The target is the pyrroloquinoline quinone biosynthesis protein PqqD from Brachybacterium: MTRYRLRPLVSDWDGEDLWVGALPHGPITRIQGVGALVLELLAETPDRAASPAELADRLRQEVEDVPEDAEQIITVFLAELDMGGILETIEEDAA

The starting binder is a nanobody: EVQLVESGGGLVQPGGSLRLSCAASGFAFSEVNMYWVRQAPGKGLEWVSEIDHDTGETKYPDSVKGRFTISRDNAKNTLYLQMNSLRPEDTAVYYCAKEEKFIYIRIIDYRGQGTLVTVSS

Modelled complex:
Amino acid sequence: MTRYRLRPLVSDWDGEDLWVGALPHGPITRIQGVGALVLELLAETPDRAASPAELADRLRQEVEDVPEDAEQIITVFLAELDMGGILETIEEDAA
Amino acid sequence: EVQLVESGGGLVQPGGSLRLSCAASGFAFSEVNMYWVRQAPGKGLEWVSEIDHDTGETKYPDSVKGRFTISRDNAKNTLYLQMNSLRPEDTAVYYCAKEEKFIYIRIIDYRGQGTLVTVSS
């Protein structure tokens, strides 16, 4: 199970989307408002790290009407953010 | 291979003007949204302009609105940034960047060495 940690970043809200850039440099990622909530949940995690399953569980605890496929959606979303350079993949302890 | 080559930077006094250029190759320039971003010394990247490939609509953050103008020449595969009324806080390395669209996010991908703009008396 893949876990991700949020890298140091800067962010700015443009009124529609969140603009995020990894420090010290990297591509800028433009995230639509729904995805920004998932990123906020990740940032609130004690180690700034979570798996898609953990984030889906957090979302179900915080918000009503979460889609049944939320974990699958979050899996793809985090993989895209990782390609955008604002996450880092971390090993499972079972390795 | 995608290439973005910025030029036109230099030393300018406060209140001055510069025009930056970005020569693009390796992708369908006319079909993608383009951006200028900048990085001040010791700071992260900051978005400074966007131009929509379809409508030509331009967008700017409040920090540069009214002073900077983004434009594009699709026949020359070239992006421009006209910078007027320059201030010391505009000092940065400027990069052009292209949009890459994914399922849930868009990545503003910069690849060049950038062009240094220094605003100082």
């Amino acid at each position: 199970m893949t876990r991700y940690r949020l890298r140091p970043l800067v962010s700015d809200w443009d009124g529609e989307d969140l603009w995020v850039g990894a420090l010290p440099h990297g591509p800028i990622t433009r995230i639509q408002g729904v995805g920004a909530l998932v990123l906020e949940l990740l940032a609130e995690t004690p180690d700034r790290a979570a798996s898609p399953a953990e984030l889906a569980d957090r979302l179900r605890q915080e918000v009503e009407d979460v889609p049944e496929d939320a974990e699958q959606i979050i899996t793809v979303f985090l993989a895209e953010l990782d390609m955008g350079g604002i996450l880092e993949t971390i090993e499972e302890d079972a390795a | 291979e995608v290439q973005l080559v910025e030029s036109g930077g230099g030393l300018v006094q406060p209140g001055g003007s510069l025009r930056l250029s970005c020569a693009a190759s390796g992708f369908a320039f006319s079909e993608v949204n383009m951006y200028w971003v900048r990085q001040a010394p010791g700071k992260g990247l900051e978005w400074v302009s966007e131009i929509d490939h379809d409508t030509g609509e331009t967008k700017y953050p409040d920090s540069v609105k009214g002073r900077f103008t983004i434009s594009r020449d699709n026949a020359k595969n070239t992006l421009y940034l006209q910078m007027n009324s320059l201030r010391p806080e505009d000092t940065a390395v400027y990069y052009c960047a292209k949009e890459e669209k994914f399922i849930y996010i868009r990545i503003i991908d910069y690849r060049g060495q950038g062009t240094l703009v220094t605003v100082s008396s």

Residues are numbered sequentially along each chain, not by an antibody scheme. The structures and binding effects described here are plausible, but all are computed predictions rather than measurements.

The site has two parts. The target's strands present Trp19, Ile28, Thr29 and the positively charged Arg30, while a helical surface presents Ile73, Val76, Phe77, Glu80, Leu81, Met83 and Gly84. The binder's CDR3 loop spans both, with backbone hydrogen bonds from positions 103 to 105 to target Glu80, and from 106 and 108 to the backbone of target Arg30 and Ile28. Binder Tyr35 and Trp47 rest against target Trp19.

Each variant is built on the baseline, the best design so far, and compared with it.

## Variant 1: positions 102, 106 and 108

Changing Phe102 to Asp, Arg106 to Lys and Ile108 to Leu in CDR3 is predicted to destabilize the complex greatly. In the baseline, Phe102 lies against target Glu80 and Met83, while residues 106 and 108 pair with the target strand. The variant cannot be placed reliably, so its contacts are unknown. An aspartate might repel Glu80, but the three effects cannot be separated. The baseline stays.

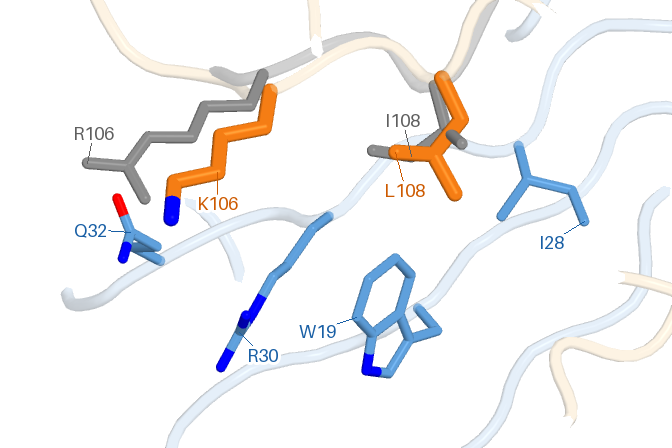
Ile108 to Leu and Arg106 to Lys, with old side chains in gray, new ones in orange, and target Trp19, Ile28, Arg30 and Gln32 in blue. In every panel, a dashed line is a polar contact in that particular model; the text follows the consensus of the predictions, so the two can differ.

## Variant 2: positions 104, 105 and 107

Tyr104 to Met, Ile105 to His and Ile107 to Met bring a large predicted destabilization and are dropped. The original residues cover much of the target helix: Tyr104 meets Ile73, Val76 and Phe77, Ile105 reaches Phe77 and Leu81, and Ile107 touches Gly84. No dependable binding mode emerges for the variant. Polar histidine may be a poor match for this largely hydrophobic surface.

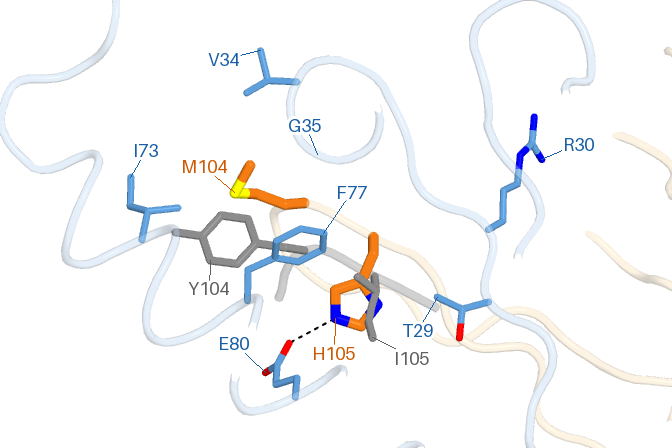
Ile105 to His and Tyr104 to Met near target Thr29, Ile73, Phe77 and Glu80.

## Variant 3: positions 103, 104 and 105

Together, Ile103 to Gln, Tyr104 to Phe and Ile105 to Val are predicted to stabilize the complex, and all three enter the baseline. Their hydrogen bonds to target Glu80 survive, as these use the binder's backbone. Phe104 keeps the tyrosine's partners, the shorter Val105 loses target Leu81, and binder Ile107 gains target Met83. The loop may settle more comfortably on the helix, though no single substitution can take the credit.

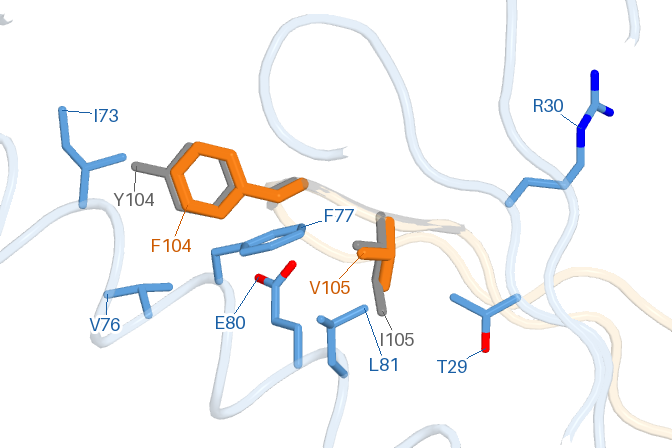
Tyr104 to Phe and Ile105 to Val with target Thr29, Ile73, Val76, Phe77, Glu80 and Leu81.

## Variant 4: positions 28 and 102

Ala28 to Thr in CDR1, combined with Phe102 to Gly, is predicted to destabilize the complex and is not kept. Binder Ala28 has no persistent target contact, whereas Phe102 covers target Glu80 and Met83. Glycine removes that side chain and loosens the backbone, making it the likelier cause, although the variant's placement is uncertain.

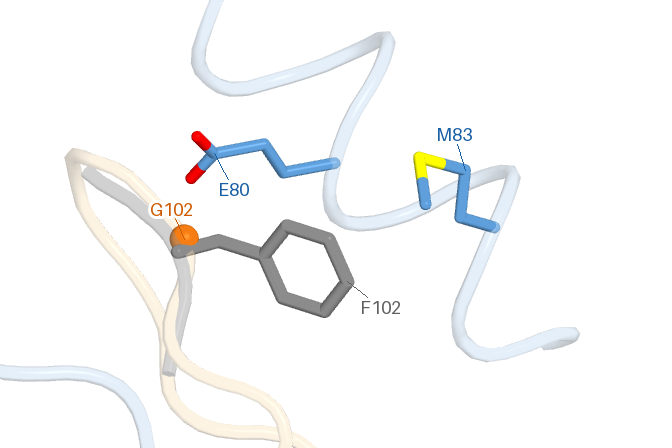
Phe102 to Gly beside target Glu80 and Met83.

## Variant 5: position 102

Phe102 to Leu leaves predicted stability about the same. Leucine still rests on target Glu80 and Met83, so an aromatic ring appears unnecessary here. Binder Val37 gains contact with target Ile28, and binder Tyr110 with target Gly26, without a net benefit. The baseline keeps Phe102.

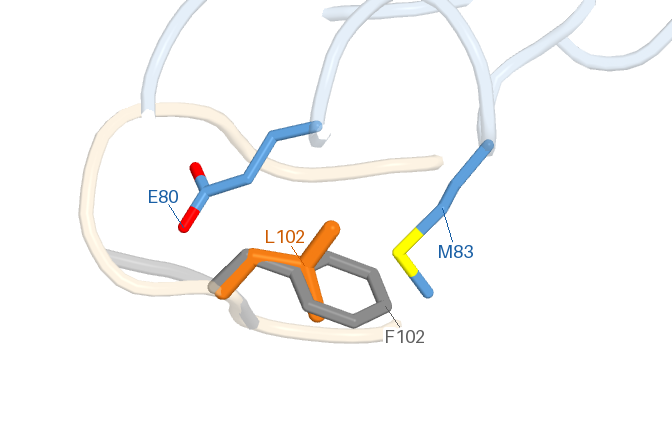
Phe102 to Leu beside target Glu80 and Met83.

## Variant 6: positions 50 and 106

Glu50 to Tyr in CDR2 and Arg106 to His in CDR3 are predicted to stabilize the complex greatly. Both are carried forward.

Position 50 trades a salt bridge with target Arg30 for packing against both Arg30 and Trp19. At 106, arginine holds a positive charge close to that same target arginine. Histidine, usually neutral, keeps the backbone pairing and adds packing and a further hydrogen bond to Arg30. Elsewhere, binder Trp47 gains a hydrogen bond to target Asp12, and binder Lys59 leaves the vicinity of Arg30 and touches target Asp14, although binder Glu57 now approaches the like-charged target Glu16. Less repulsion and better packing around Arg30 probably explain the gain, which belongs to the pair.

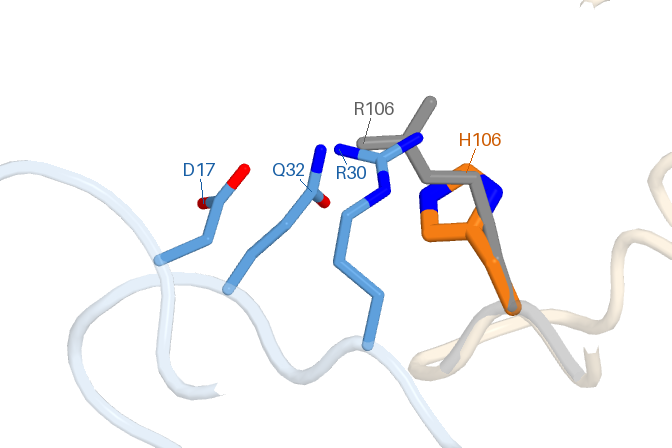
Arg106 to His with target Asp17, Arg30 and Gln32.

## Variant 7: positions 106, 108 and 109

With His106 to Trp, Ile108 to Met and Asp109 to Val, the complex is predicted to be strongly destabilized, so the baseline stands. Tryptophan keeps the backbone pairing and reaches target Gln32, but loses histidine's additional hydrogen bond to target Arg30. Met108 touches target Trp19 and Thr29 as well as Ile28, and neither residue at 109 makes a lasting contact. The lost hydrogen bond may matter; touching more residues does not guarantee a better fit.

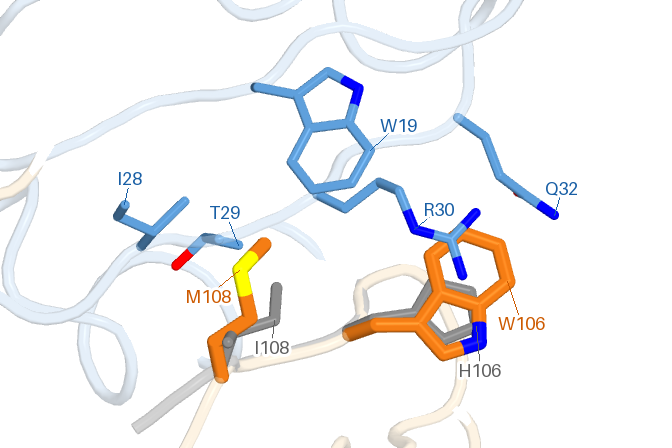
Ile108 to Met and His106 to Trp with target Trp19, Ile28, Thr29, Arg30 and Gln32.

## Variant 8: position 102

Phe102 to His makes no appreciable difference to predicted stability and is not adopted. Histidine contacts target Glu80 and Met83, as phenylalanine and leucine do. This position seems to need some bulk while tolerating varied chemistry.

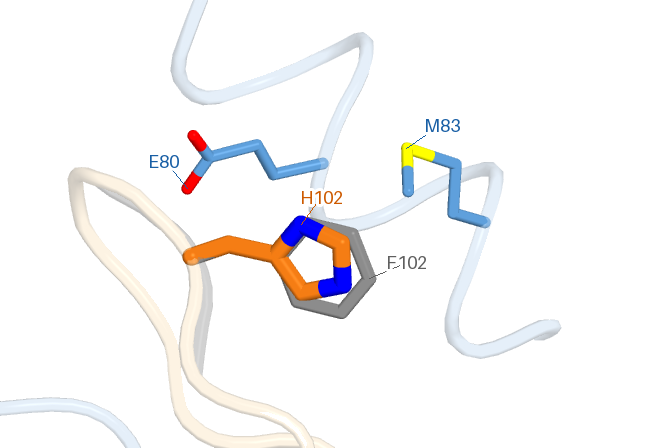
Phe102 to His beside target Glu80 and Met83.

## Variant 9: position 104

Returning Phe104 to Tyr is predicted to be about neutral, and phenylalanine stays. Both rings lie against target Ile73, Val76, Phe77 and Glu80. The hydroxyl seems to matter little, which suggests that the gain in variant 3 comes from position 103, 105 or both.

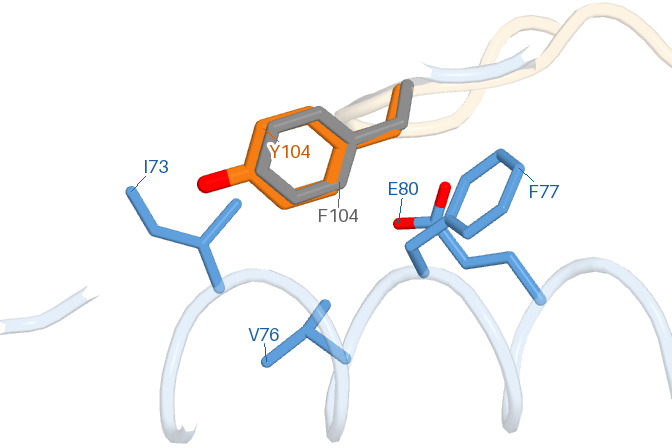
Phe104 to Tyr with target Ile73, Val76, Phe77 and Glu80.

## Variant 10: positions 50, 57 and 108

Tyr50 to Ser and Glu57 to Pro in CDR2, with Ile108 to Leu, are predicted to destabilize the complex severely. None is retained. Serine loses the tyrosine's packing on target Trp19 and Arg30, and binder Trp47 loses its hydrogen bond to target Asp12. Proline removes a like charge near target Glu16 but may strain the backbone, while Leu108 preserves the strand pairing and touches Trp19. Lost aromatic packing is a plausible contributor.

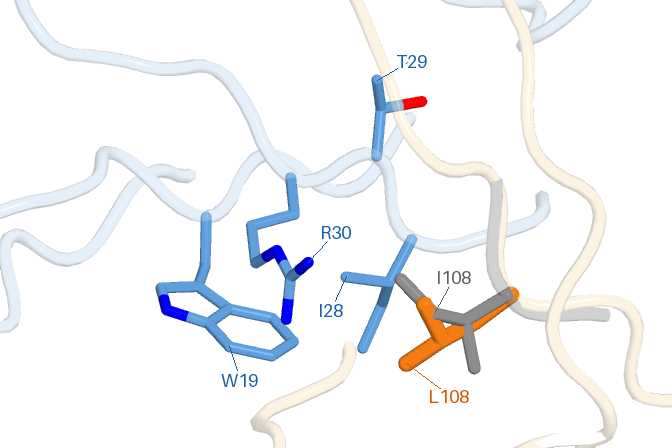
Ile108 to Leu with target Trp19, Ile28, Thr29 and Arg30.

## Variant 11: positions 107 and 109

Pairing Ile107 to Tyr with Asp109 to Ile gives a large predicted destabilization, leaving the baseline unchanged. Ile107 fits against target Pro27, Met83 and Gly84, while Asp109 has no steady partner. The variant has no trustworthy bound arrangement. Tyrosine may be too bulky for that space, but losing the aspartate could also matter.

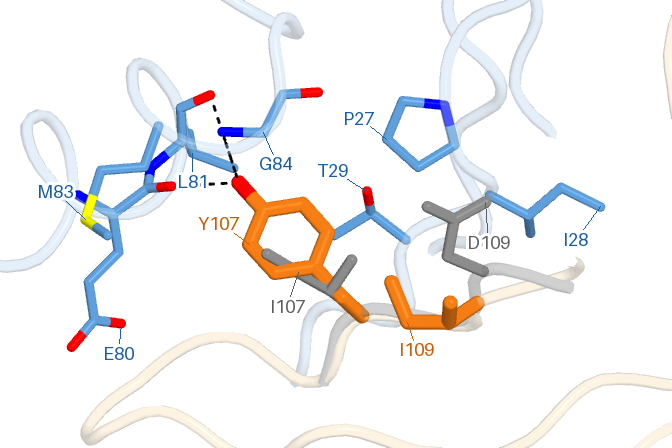
Ile107 to Tyr and Asp109 to Ile near target Pro27, Ile28, Met83 and Gly84.

## Variant 12: positions 102 and 105

Phe102 to His with Val105 to Glu is predicted to destabilize the complex greatly and is discarded. Because His102 alone is neutral on this baseline, the result points to Glu105. Valine sits against target Thr29, Phe77 and Glu80, where glutamate would probably bury a charge beside another acid. The modelled pose is too uncertain to confirm this.

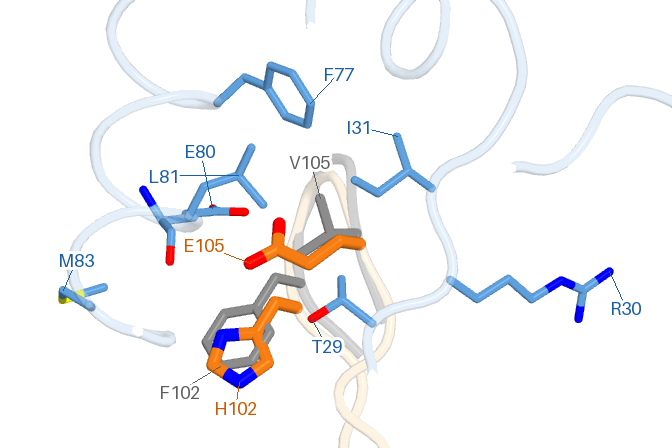
Val105 to Glu and Phe102 to His near target Thr29, Phe77, Glu80 and Met83.

## Variant 13: positions 59, 104 and 107

For Lys59 to Gly in CDR2, Phe104 to Pro and Ile107 to Phe, the prediction is strong destabilization, and the baseline holds. No reliable pose is found, but each substitution has a possible cost. Glycine cannot make the lysine's salt bridges to target Asp14, Glu16 and Asp17. Proline lacks both the aromatic ring that covers the helix and a backbone NH to offer target Glu80. Phenylalanine may crowd target Pro27 and Gly84.

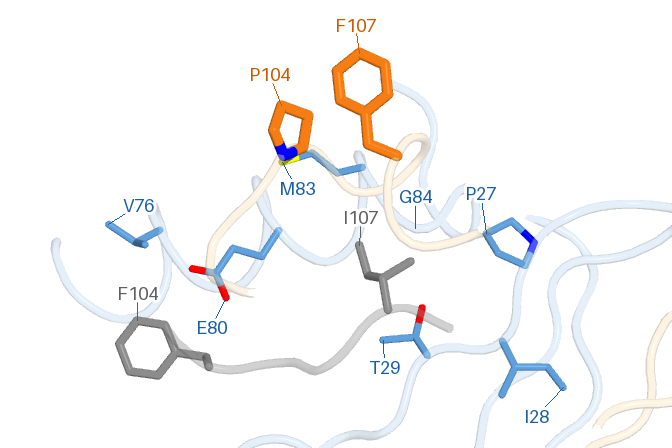
Phe104 to Pro and Ile107 to Phe, with the variant laid onto the baseline's pose, near target Pro27, Val76, Glu80, Met83 and Gly84.

## Variant 14: position 99

Glu99 to Gln, alone in CDR3, is predicted to destabilize the complex greatly. Glutamate forms a salt bridge with target Arg30, whereas glutamine, similar in size but neutral, only grazes it. Binder His106 also stops packing on Arg30, and binder Lys59 loses its packing on target Asp14 and lies nearer Arg30. This isolated substitution suggests that balancing the arginine's charge is important. Glu99 stays.

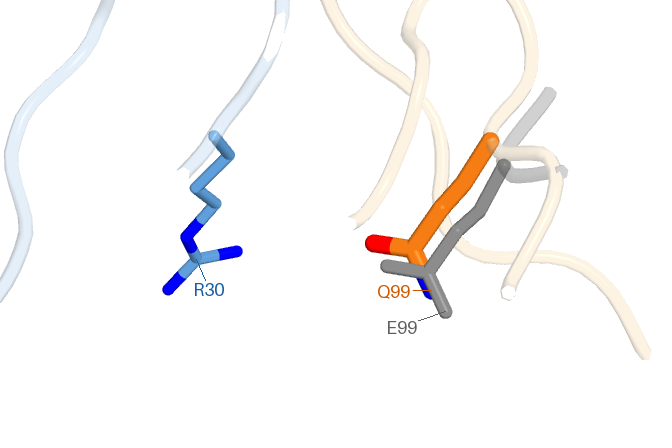
Glu99 to Gln beside target Arg30.

## Variant 15: positions 106, 107 and 108

His106 to Asp, Ile107 to Leu and Ile108 to Leu are expected to destabilize the complex sharply and are set aside. Aspartate might seem a natural partner for target Arg30, yet it forms no salt bridge and keeps only the backbone pairing. Leu107 retains target Met83 but exchanges Pro27 and Gly84 for Thr29, while Leu108 adds target Trp19. The lost contacts may outweigh the gains, which include a hydrogen bond from binder Tyr50 to Arg30.

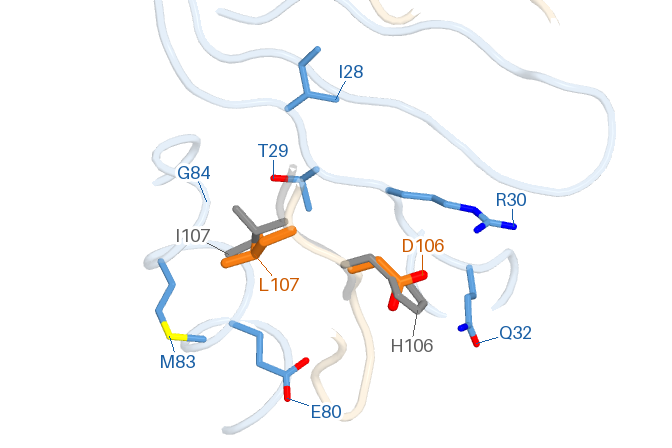
Ile107 to Leu and His106 to Asp with target Thr29, Arg30, Met83 and Gly84.

## Variant 16: positions 33 and 107

Asn33 to Trp in CDR1 and Ile107 to Val produce a large predicted destabilization, and neither is kept. Asn33 only brushes target Arg30, so tryptophan could crowd the arginine's other partners. Valine could leave a gap against target Pro27, Met83 and Gly84. Without a dependable structure, both explanations remain open.

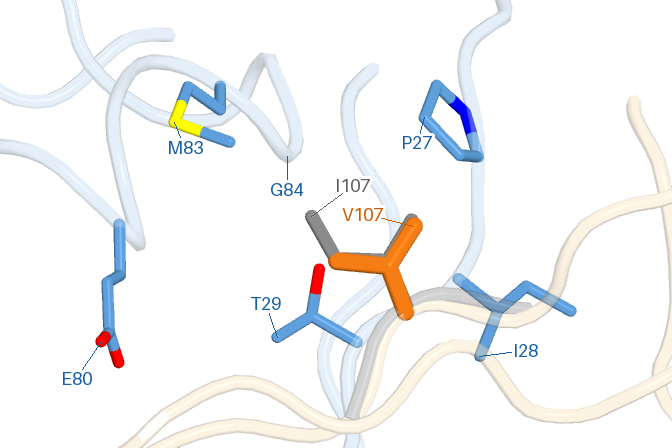
Ile107 to Val near target Pro27, Thr29, Met83 and Gly84.

## Variant 17: position 32

Val32 to Ala in CDR1 is predicted to stabilize the complex and joins the baseline. Neither side chain makes a sustained contact with the target, so the contacts do not explain the gain. An indirect effect on loop shape is possible.

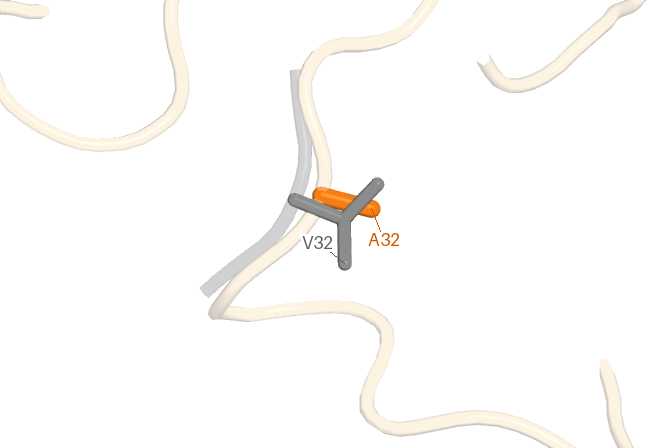
Val32 to Ala, with no target residue close enough to be drawn.

## The resulting design

The best design overall is variant 17: EVQLVESGGGLVQPGGSLRLSCAASGFAFSEANMYWVRQAPGKGLEWVSYIDHDTGETKYPDSVKGRFTISRDNAKNTLYLQMNSLRPEDTAVYYCAKEEKFQFVHIIDYRGQGTLVTVSS

It carries Val32 to Ala, Glu50 to Tyr, Ile103 to Gln, Tyr104 to Phe, Ile105 to Val and Arg106 to His. Together they are predicted to stabilize the complex greatly relative to the start.

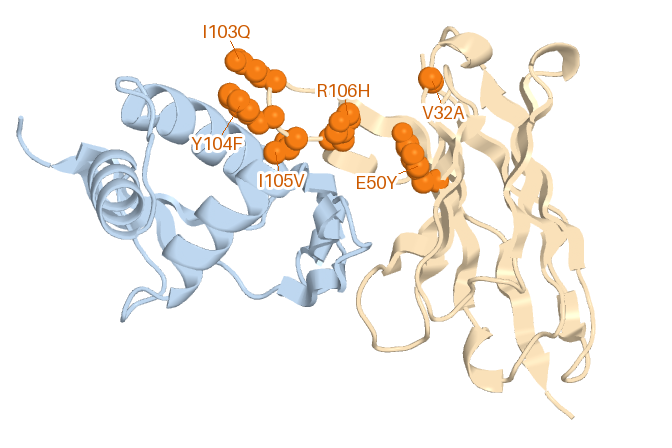
The whole final complex, with the target in pale blue, the binder in pale orange and side chains that differ from the start as orange spheres.

## What this target wants from a binder

The predictions favor a CDR3 whose backbone bonds to target Glu80 and pairs with target Ile28 and Arg30. Around Arg30, they favor a negative charge at binder position 99 and neutral rings that pack or hydrogen bond, as Tyr50 and His106 do. Binder Tyr35 and Trp47, never varied, cover target Trp19, while binder Lys59 meets the target's acidic Asp14, Glu16 and Asp17.

Against the helix, the favored binder has Phe, Leu or His at 102, Phe or Tyr at 104, and a compact hydrophobic residue such as Val at 105. Isoleucine is the best-supported choice at 107 and 108, though its replacements appear only alongside other substitutions. Away from the interface, alanine is preferred to valine at 32.

The predictions argue most clearly against neutralizing Glu99 or placing an acid at 105. More tentatively, they disfavor Gly or Asp at 102, Pro at 104, bulky rings at 107, and giving up the packing and hydrogen bonding that surround target Arg30.